# Tuning a nanobody against an AraC-type domain from Deinococci

The starting design was a 124-residue nanobody directed at an AraC-type arabinose-binding/dimerisation domain-containing protein from Deinococci. The target sequence may be just one domain of that protein.

Target: MNLLEKARYGAVRGVELLADHPEVRLVLFSLQEGQEVKGRGEPWVFLLALEGEGVLWAGERSLEARAGTLLMAEPGEPHGARAGQGRFLVLGIIAPRP

Starting nanobody: QVQLVESGGGSVQAGGSLRLSCAASGSTSSYDNMAWFRQAPGKGREGVAVIGYLTYYADAVKGRFTISQDNAKNTLYLQMNSLKPEDTAMYYCAAYEDWNVEDRFRRGGDIDYWGQGTQVTVSS

The two are predicted to dock like this:
Amino acid sequence: MNLLEKARYGAVRGVELLADHPEVRLVLFSLQEGQEVKGRGEPWVFLLALEGEGVLWAGERSLEARAGTLLMAEPGEPHGARAGQGRFLVLGIIAPRP
Amino acid sequence: QVQLVESGGGSVQAGGSLRLSCAASGSTSSYDNMAWFRQAPGKGREGVAVIGYLTYYADAVKGRFTISQDNAKNTLYLQMNSLKPEDTAMYYCAAYEDWNVEDRFRRGGDIDYWGQGTQVTVSS
Repeated sequence: MNLLEKARYGAVRGVELLADHPEVRLVLFSLQEGQEVKGRGEPWVFLLALEGEGVLWAGERSLEARAGTLLMAEPGEPHGARAGQGRFLVLGIIAPRP
Repeated sequence: QVQLVESGGGSVQAGGSLRLSCAASGSTSSYDNMAWFRQAPGKGREGVAVIGYLTYYADAVKGRFTISQDNAKNTLYLQMNSLKPEDTAMYYCAAYEDWNVEDRFRRGGDIDYWGQGTQVTVSS
């Protein structure tokens, strides 16, 4: 699958379930300016920027993100992704699935 | 701030049905999951059903209960069929923001918003 081709931007943030297995869940977020996703949980979480620019954060850490930027959130850390001035495509990975 | 108000609780004989409603008001864009929890006397609060981009049910209610929302996501419903005495509990509406839909639901903690609860009593 090509994740760039699966992006779905709109007035409501895009959330697409790509895979849902006991060992791992993959979700694609298509964000525009003013949109974000947030989470907190016991599994490890990885947020990978695929396209565009924005912010990835976990706990008190924050990264200016572009294609190739990876943020890893430890179990229990609140985390999220927020679009910058335009579009921001982010892959979310949870391992293991809660 | 978000306010959640439950209604539709009551007493019913085993085998009966009830439909619970939860009206949400305030900053309703500040969460992406809505859920029902319940608490029986002397027990902890447990998740019953959650709806977000995924839907989950507790094993004890699968096939009997159905969670749903209206189009505007301002009203959450729980259709409860084939009720059993062990379904007797205070039922709470809940809302939270988490793309990890079921983690908080399964553990019953760290929920952003709670309603006041509505009592469901099922007699044998």

Numbering is sequential along each chain, with no antibody scheme. Every structure and binding outcome here is a computed prediction, with no experimental affinity data behind it.

The nanobody sat mainly on its CDR3. W99 lay against target V27, F29, V45, H79, G92, I93 and I94, and hydrogen-bonded to H79 and the K38 backbone. In CDR2, Y53 rested on target V15 and V27, L54 touched L17, and Y56 hydrogen-bonded to R25. Acidic binder residues paired with the target's arginines: D32 and E97 with R13, E102 with R25, and D110 with R40.

Each step was compared with the current lead, meaning the best design up to that point.

## Step 1: Position 32

Changing D to S at position 32, in CDR1, left predicted binding about the same. D32 had formed a salt bridge with target R13, whereas the short, neutral serine only grazed V12 and R13. Binder E97 also shifted its salt bridge from target R13 to K38, so that particular charge pairing seemed dispensable. The starting design remained the current lead.

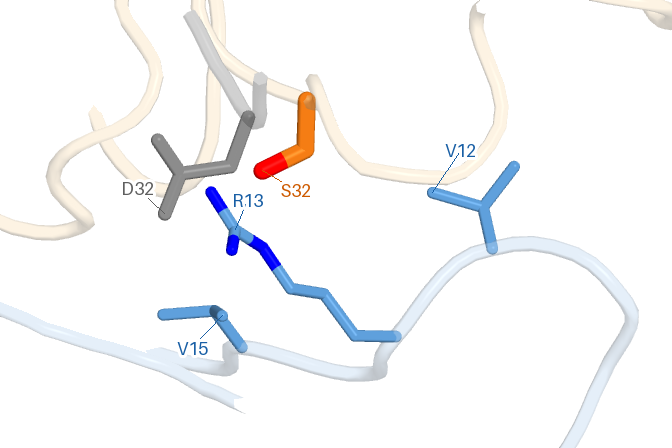
D to S at position 32 near target V12, R13 and V15, with the old binder overlaid on the new pose (old side chain gray, new orange, target residues blue). Throughout, dashed lines are the polar contacts of just the one model drawn; the text goes by what most predictions agree on, which may be fewer bonds.

## Step 2: Position 97

E to A at position 97, in CDR3, made no appreciable difference to predicted binding. Alanine kept the contact with target K38 but gave up the salt bridge to R13. It also removed a negative charge from beside target E36, so lost attraction and relieved repulsion may have cancelled. The mutation was not kept.

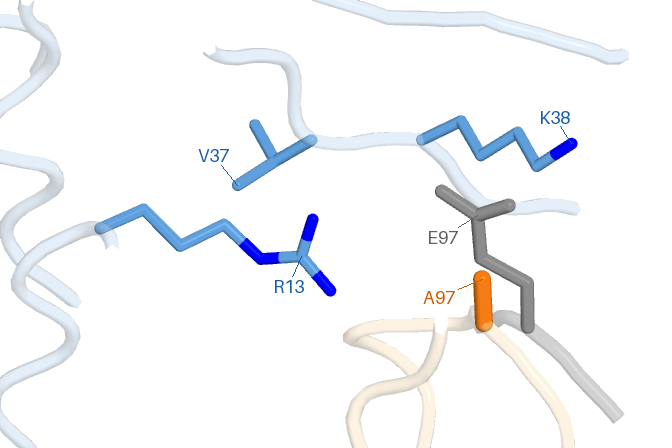
E to A at position 97, with target R13, V37 and K38.

## Step 3: Position 100

N to P at position 100 was predicted to diminish binding sharply. N100, in CDR3, had touched target I94, but the variant had no reliable docking arrangement. Proline restricts the backbone and lacks an amide hydrogen, which may have distorted the loop right beside W99. The current lead stood.

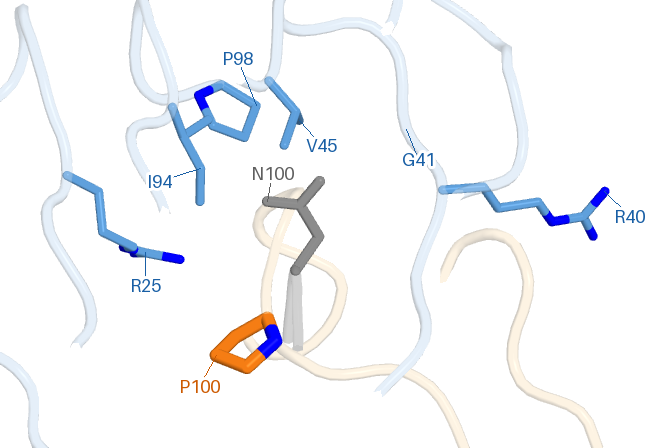
N to P at position 100, with target R25, R40, G41, V45, I94 and P98.

## Step 4: Positions 54, 100 and 104

This step combined L to W at position 54, N to I at position 100 and R to E at position 104, and was predicted to diminish binding greatly. Previously, L54 had met target L17, N100 had met I94, and R104 had skimmed R40. The variant could not be placed with confidence, so added bulk, lost polarity and charge reversal could not be judged separately. All were dropped.

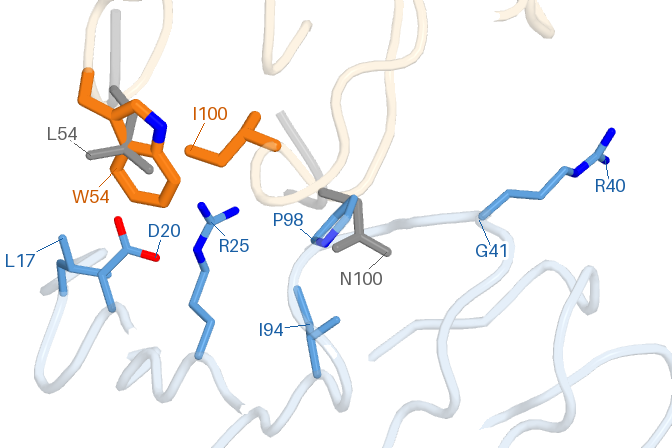
N to I at position 100 and L to W at position 54, overlaid on the earlier pose, with target L17, R25, R40 and I94 among the residues drawn.

## Step 5: Positions 32, 33 and 97

Together, D to L at position 32, N to A at position 33 and E to D at position 97 were predicted to boost binding. L32 traded the salt bridge for packing against target R13 and V37, plausibly because arginine's hydrocarbon stem and valine both suit a greasy neighbor. The shorter D97 kept its R13 salt bridge, added a backbone hydrogen bond to K38 and no longer sat close to E36. Position 33 had no persistent contact before or after.

Elsewhere, binder N100 left target I94 and hydrogen-bonded to the R40 backbone. No single mutation could be credited, and all three entered the new current lead.

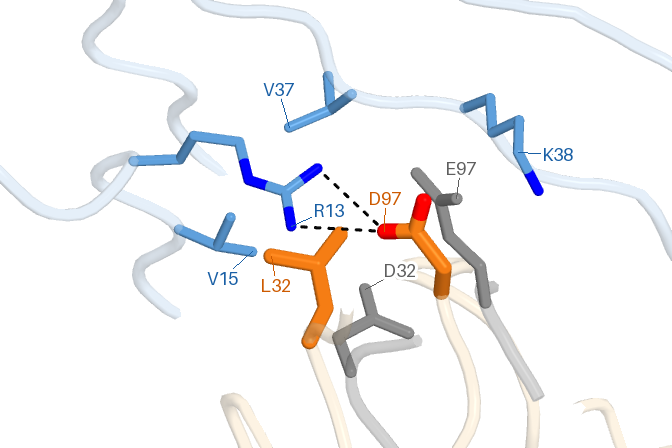
E to D at position 97 and D to L at position 32, with target R13, V15, V37 and K38.

## Step 6: Position 99

W to L at position 99 was predicted to diminish binding severely. The tryptophan had spread over target V27, F29, K38, V45 and I94 and hydrogen-bonded to H79, while the leucine variant found no convincing pose. Leucine is hydrophobic too, but it lacks the broad ring and its NH donor, so greasiness alone apparently was not enough. W99 stayed.

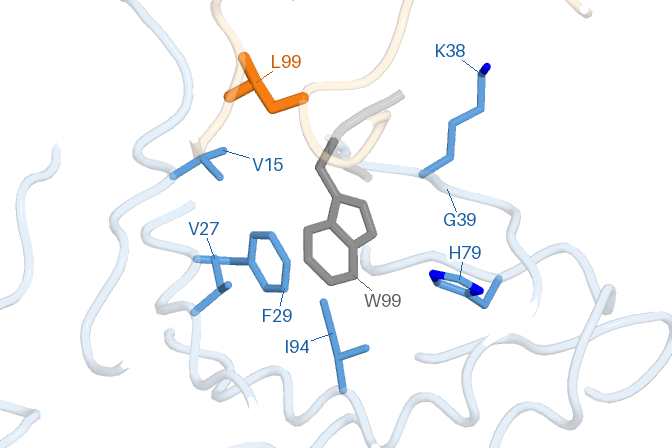
W to L at position 99, overlaid on the earlier pose, with target V15, V27, F29, K38, G39, H79 and I94.

## Step 7: Positions 29, 53 and 106

The combination of S to T at position 29, Y to R at position 53 and R to S at position 106 was predicted to diminish binding strongly. In the current lead, S29 made a backbone hydrogen bond to target R13, and R106 bonded to the P98 backbone. Y53 covered target V15, L17, R25 and V27 and hydrogen-bonded to R25.

No dependable complex emerged, and the set was discarded. A positive charge on that greasy patch beside R25 was a reasonable suspect, though it was not tested alone.

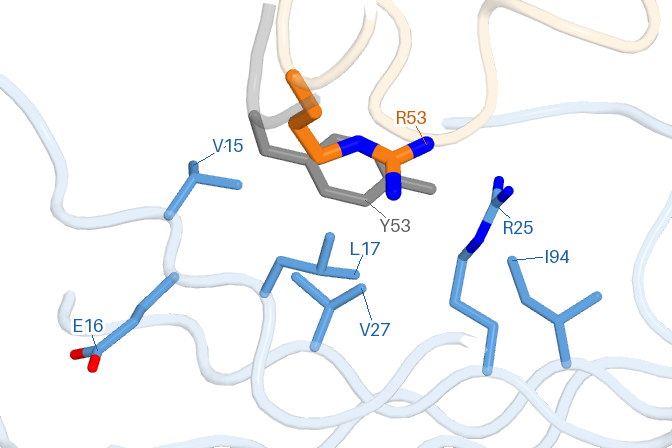
Y to R at position 53, with target V15, E16, L17, R25, V27 and I94.

## Step 8: Positions 29, 31 and 32

Three CDR1 mutations, S to N at position 29, Y to F at position 31 and L to I at position 32, were predicted to diminish binding substantially. N29 lost the backbone hydrogen bond to target R13, and F31 brushed R13 much as tyrosine had. I32 touched V15 in place of R13 and V37, while binder D103 lost its bond to the target E42 backbone. A looser hold on R13 may have contributed, but the cause was not isolated. None was kept.

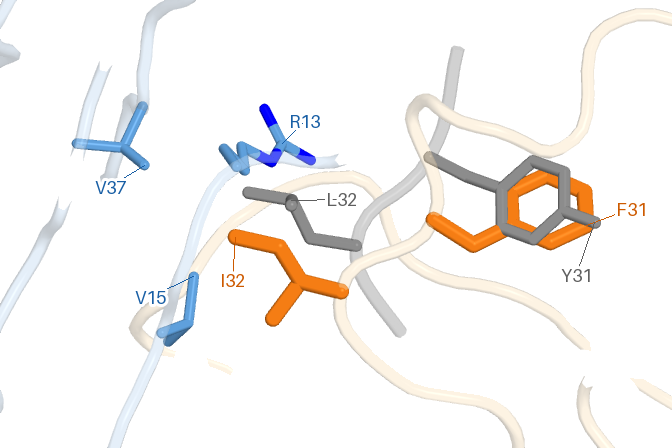
L to I at position 32 and Y to F at position 31, with target R13, V15 and V37.

## Step 9: Positions 54 and 100

Pairing L to I at position 54 with N to D at position 100 was predicted to boost binding. I54 stayed on target L17 but dropped leucine's contact with R25. D100 kept the hydrogen bond to the target R40 backbone and added one to the G41 backbone. A carboxylate accepts bonds well from a loop's backbone amides, and the nearby K38 and R40 may have favored its charge. The pair moved forward together in the new current lead.

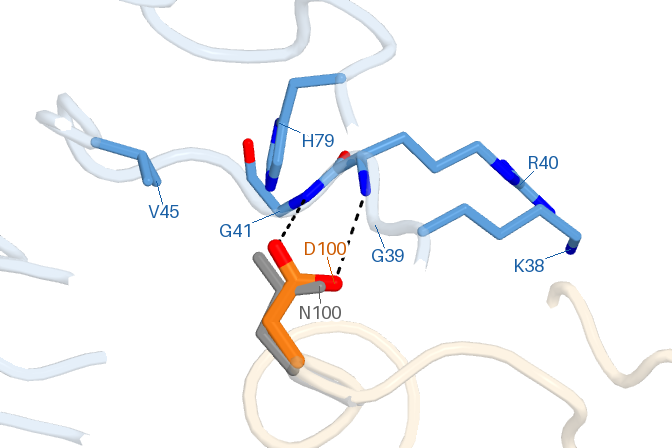
N to D at position 100, with target K38, G39, R40, G41, V45 and H79.

## Step 10: Position 54

I to W at position 54 was predicted to diminish binding by a wide margin. Tryptophan still reached target L17, but its neighbor Y53 lost contact with L17 and R25, including the hydrogen bond. The large ring probably disturbed how Y53 sat on the target's strands, so I54 was retained.

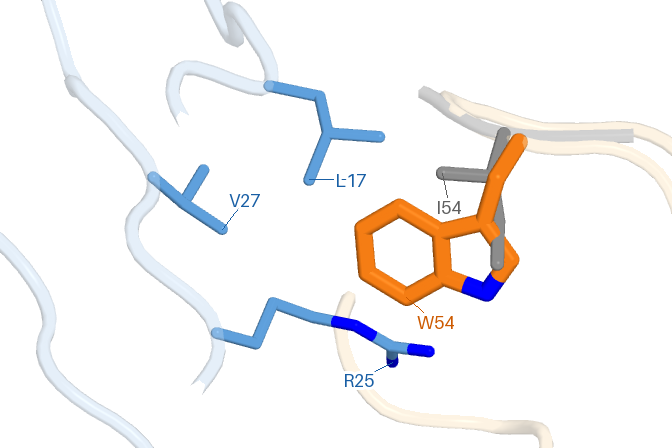
I to W at position 54, with target L17, R25 and V27.

## Step 11: Position 30

With S to T at position 30, predicted binding was essentially unchanged. Both CDR1 residues made only glancing contact with target R13, so the extra methyl group seemingly had little to press against. The current lead kept its serine.

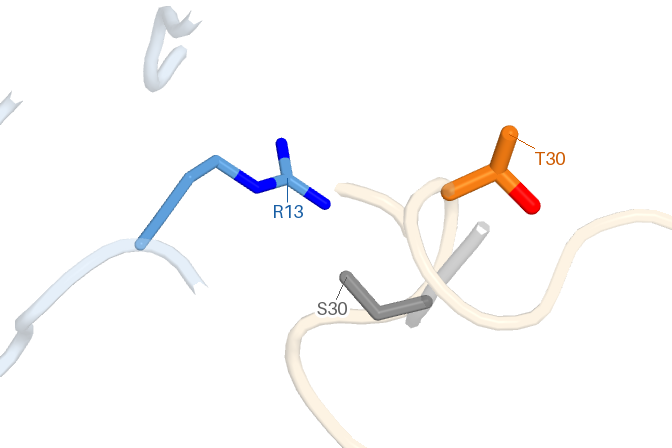
S to T at position 30 beside target R13, with the old binder overlaid on the new pose.

## Step 12: Position 104

R to A at position 104 was predicted to leave binding roughly level. R104, in CDR3, had leaned on target R40, placing like charges together, and alanine made no lasting contact. Any relief may have been offset by lost packing, and binder Y53 also let go of target R25. The mutation was not adopted.

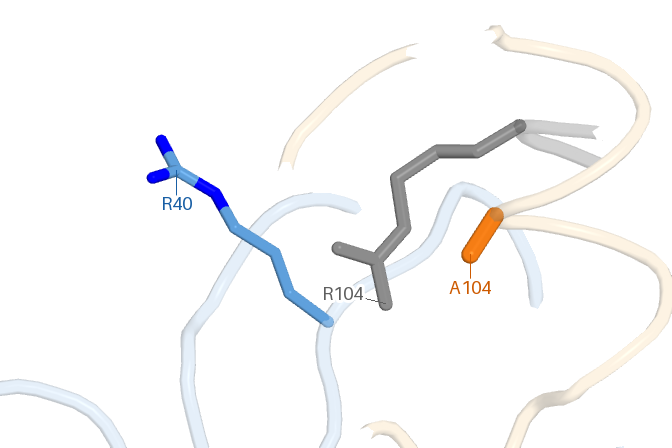
R to A at position 104, with target R40.

## Step 13: Positions 100 and 106

D to H at position 100, together with R to L at position 106, had little net effect on predicted binding. H100 gave up the bonds to the target R40 and G41 backbone, but made a backbone hydrogen bond with R25 and touched G39, R40, P43, I94 and P98. L106 lost arginine's bond to the target P98 backbone. Broader packing may have made up for the missing polar contacts. The current lead was unchanged.

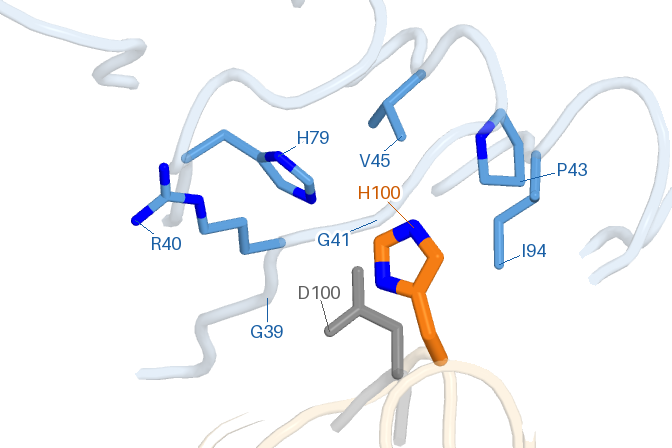
D to H at position 100, with target G39, R40, G41, P43, V45, H79 and I94.

## Step 14: Position 98

D to G at position 98 was predicted to boost binding. This CDR3 aspartate had formed salt bridges with target K38 and R40, whereas glycine hardly reached K38. However, binder W99 gained packing against target H79 and G92, and L32 picked up V15.

Glycine's flexibility may have let the tryptophan settle better, and exposed salt bridges often yield little once the cost of shedding water is paid. This variant became the current lead.

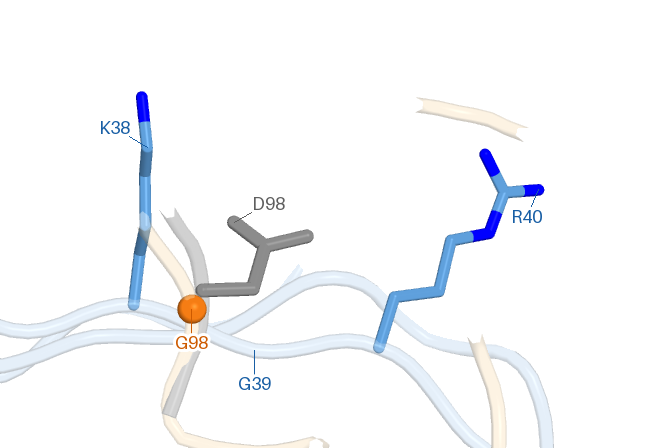
D to G at position 98, with target K38, G39 and R40.

## Step 15: Position 54

I to L at position 54, restoring the original residue, was predicted to diminish binding markedly. Leucine lay against target R25 instead of L17, and binder Y53 lost both its packing and its hydrogen bond with R25. Isoleucine's shape apparently suited this spot better, which suggested it had contributed in step 9. The Y53 bond could not be the whole explanation, since steps 12 and 13 lost it without a clear penalty. I54 stayed.

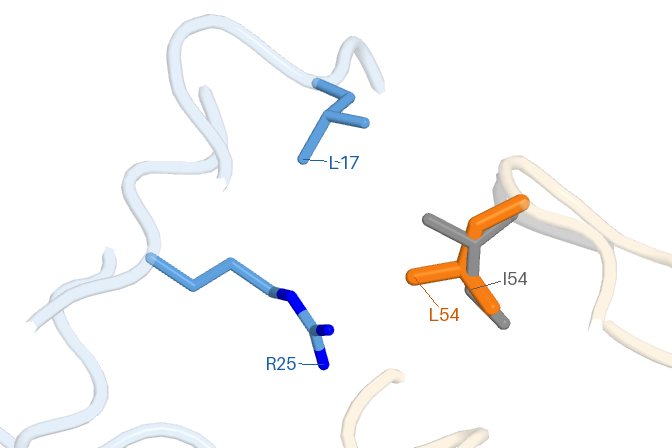
I to L at position 54, with target L17 and R25.

## Step 16: Positions 32 and 53

Combining L to F at position 32 with Y to R at position 53 was predicted to diminish binding drastically. L32 had rested on target R13 and V15, next to the patch under Y53, and the variant gave no trustworthy pose. Arginine at 53 was again a suspect, as in step 7, but the bulkier F32 could also have been responsible. Both were rejected.

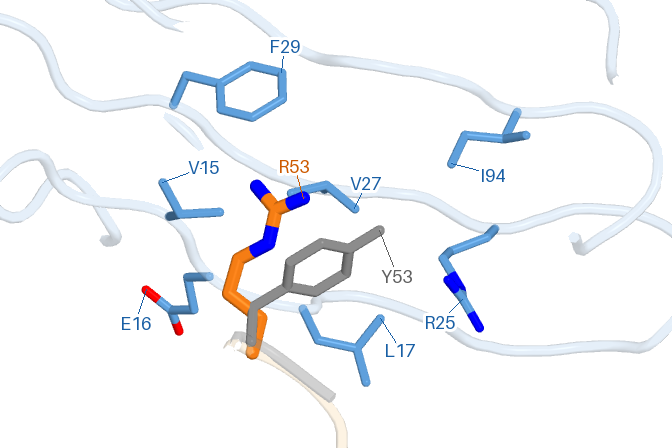
Y to R at position 53, overlaid on the earlier pose, with target V15, E16, L17, R25, V27, F29 and I94.

## Step 17: Position 29

After S to Y at position 29, predicted binding held about steady. Tyrosine preserved the backbone hydrogen bond to target R13 and added contact with A11 and V12. That extra surface, at the edge of the site, apparently counted for little, and serine remained.

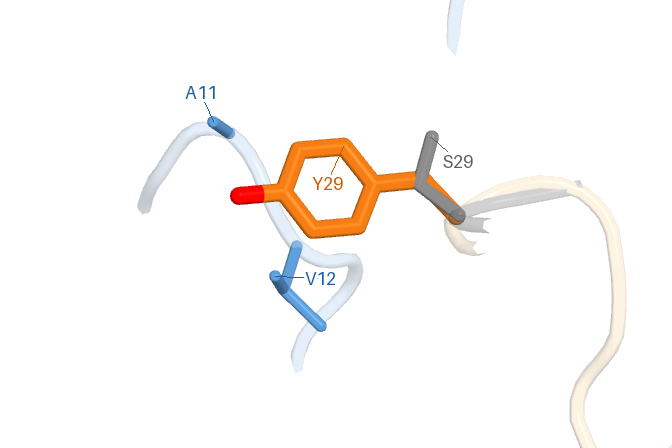
S to Y at position 29, with target A11 and V12.

## Step 18: Positions 31, 53 and 103

Y to R at position 31, Y to F at position 53 and D to A at position 103 were jointly predicted to diminish binding heavily. Y31 had skimmed target R13, Y53 had hydrogen-bonded to R25, and D103 had touched G41. The variant's placement was too uncertain to read contacts from. A new positive charge near R13, the missing tyrosine hydroxyl or the lost acid could each have mattered, and none was carried forward.

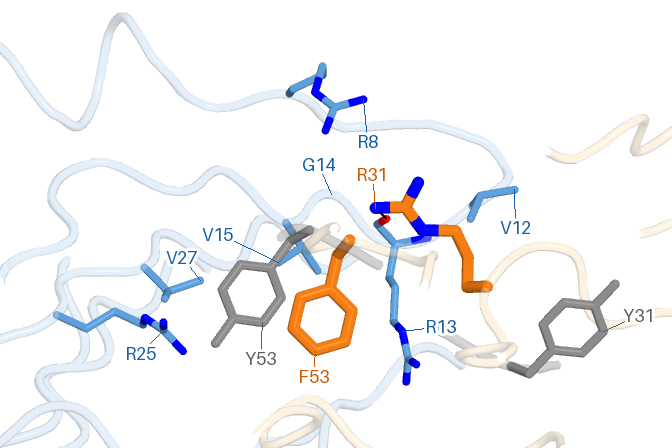
Y to F at position 53 and Y to R at position 31, with target R8, V12, R13, G14, V15, R25 and V27.

## The final design and what the target wants

The best design was the one from step 14. It carried L32, A33, I54, D97, G98 and D100, had a confidently modelled interface, and was predicted to boost binding greatly over the start.

Final nanobody: QVQLVESGGGSVQAGGSLRLSCAASGSTSSYLAMAWFRQAPGKGREGVAVIGYITYYADAVKGRFTISQDNAKNTLYLQMNSLKPEDTAMYYCAAYDGWDVEDRFRRGGDIDYWGQGTQVTVSS

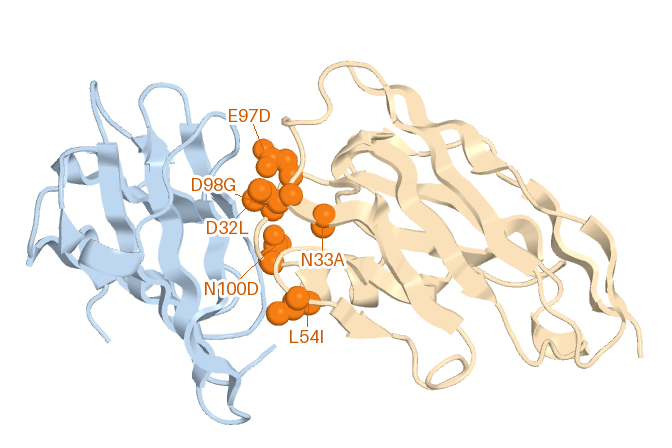
The whole final complex, with the target pale blue, the binder pale orange and side chains that differ from the start as orange spheres.

The predictions favored tryptophan at binder position 99, covering the hydrophobic surface around target V27, F29, V45 and I94 and hydrogen-bonding to H79, with glycine just before it. They also favored isoleucine at 54 against target L17, beside Y53 on V15, L17, R25 and V27. Every variant replacing Y53 fared much worse, though always with other mutations present. Leucine at 32 extended this packing to target R13 and V15.

Around that core, the best model placed acids near the target's arginines: D97 with R13, E102 with R25, and D100 at the R40 backbone. Binder R106 and R107 bonded to the backbone of target P98 and R40, respectively. Individual salt bridges often proved expendable, and the single mutations Y29, T30 and A104 changed little.

The predictions argued against leucine at 99, proline at 100, leucine or tryptophan at 54 and, less directly, arginine at 53. Overall, they favored well-fitted aromatic and aliphatic side chains on the target's strands over accumulating charge pairs.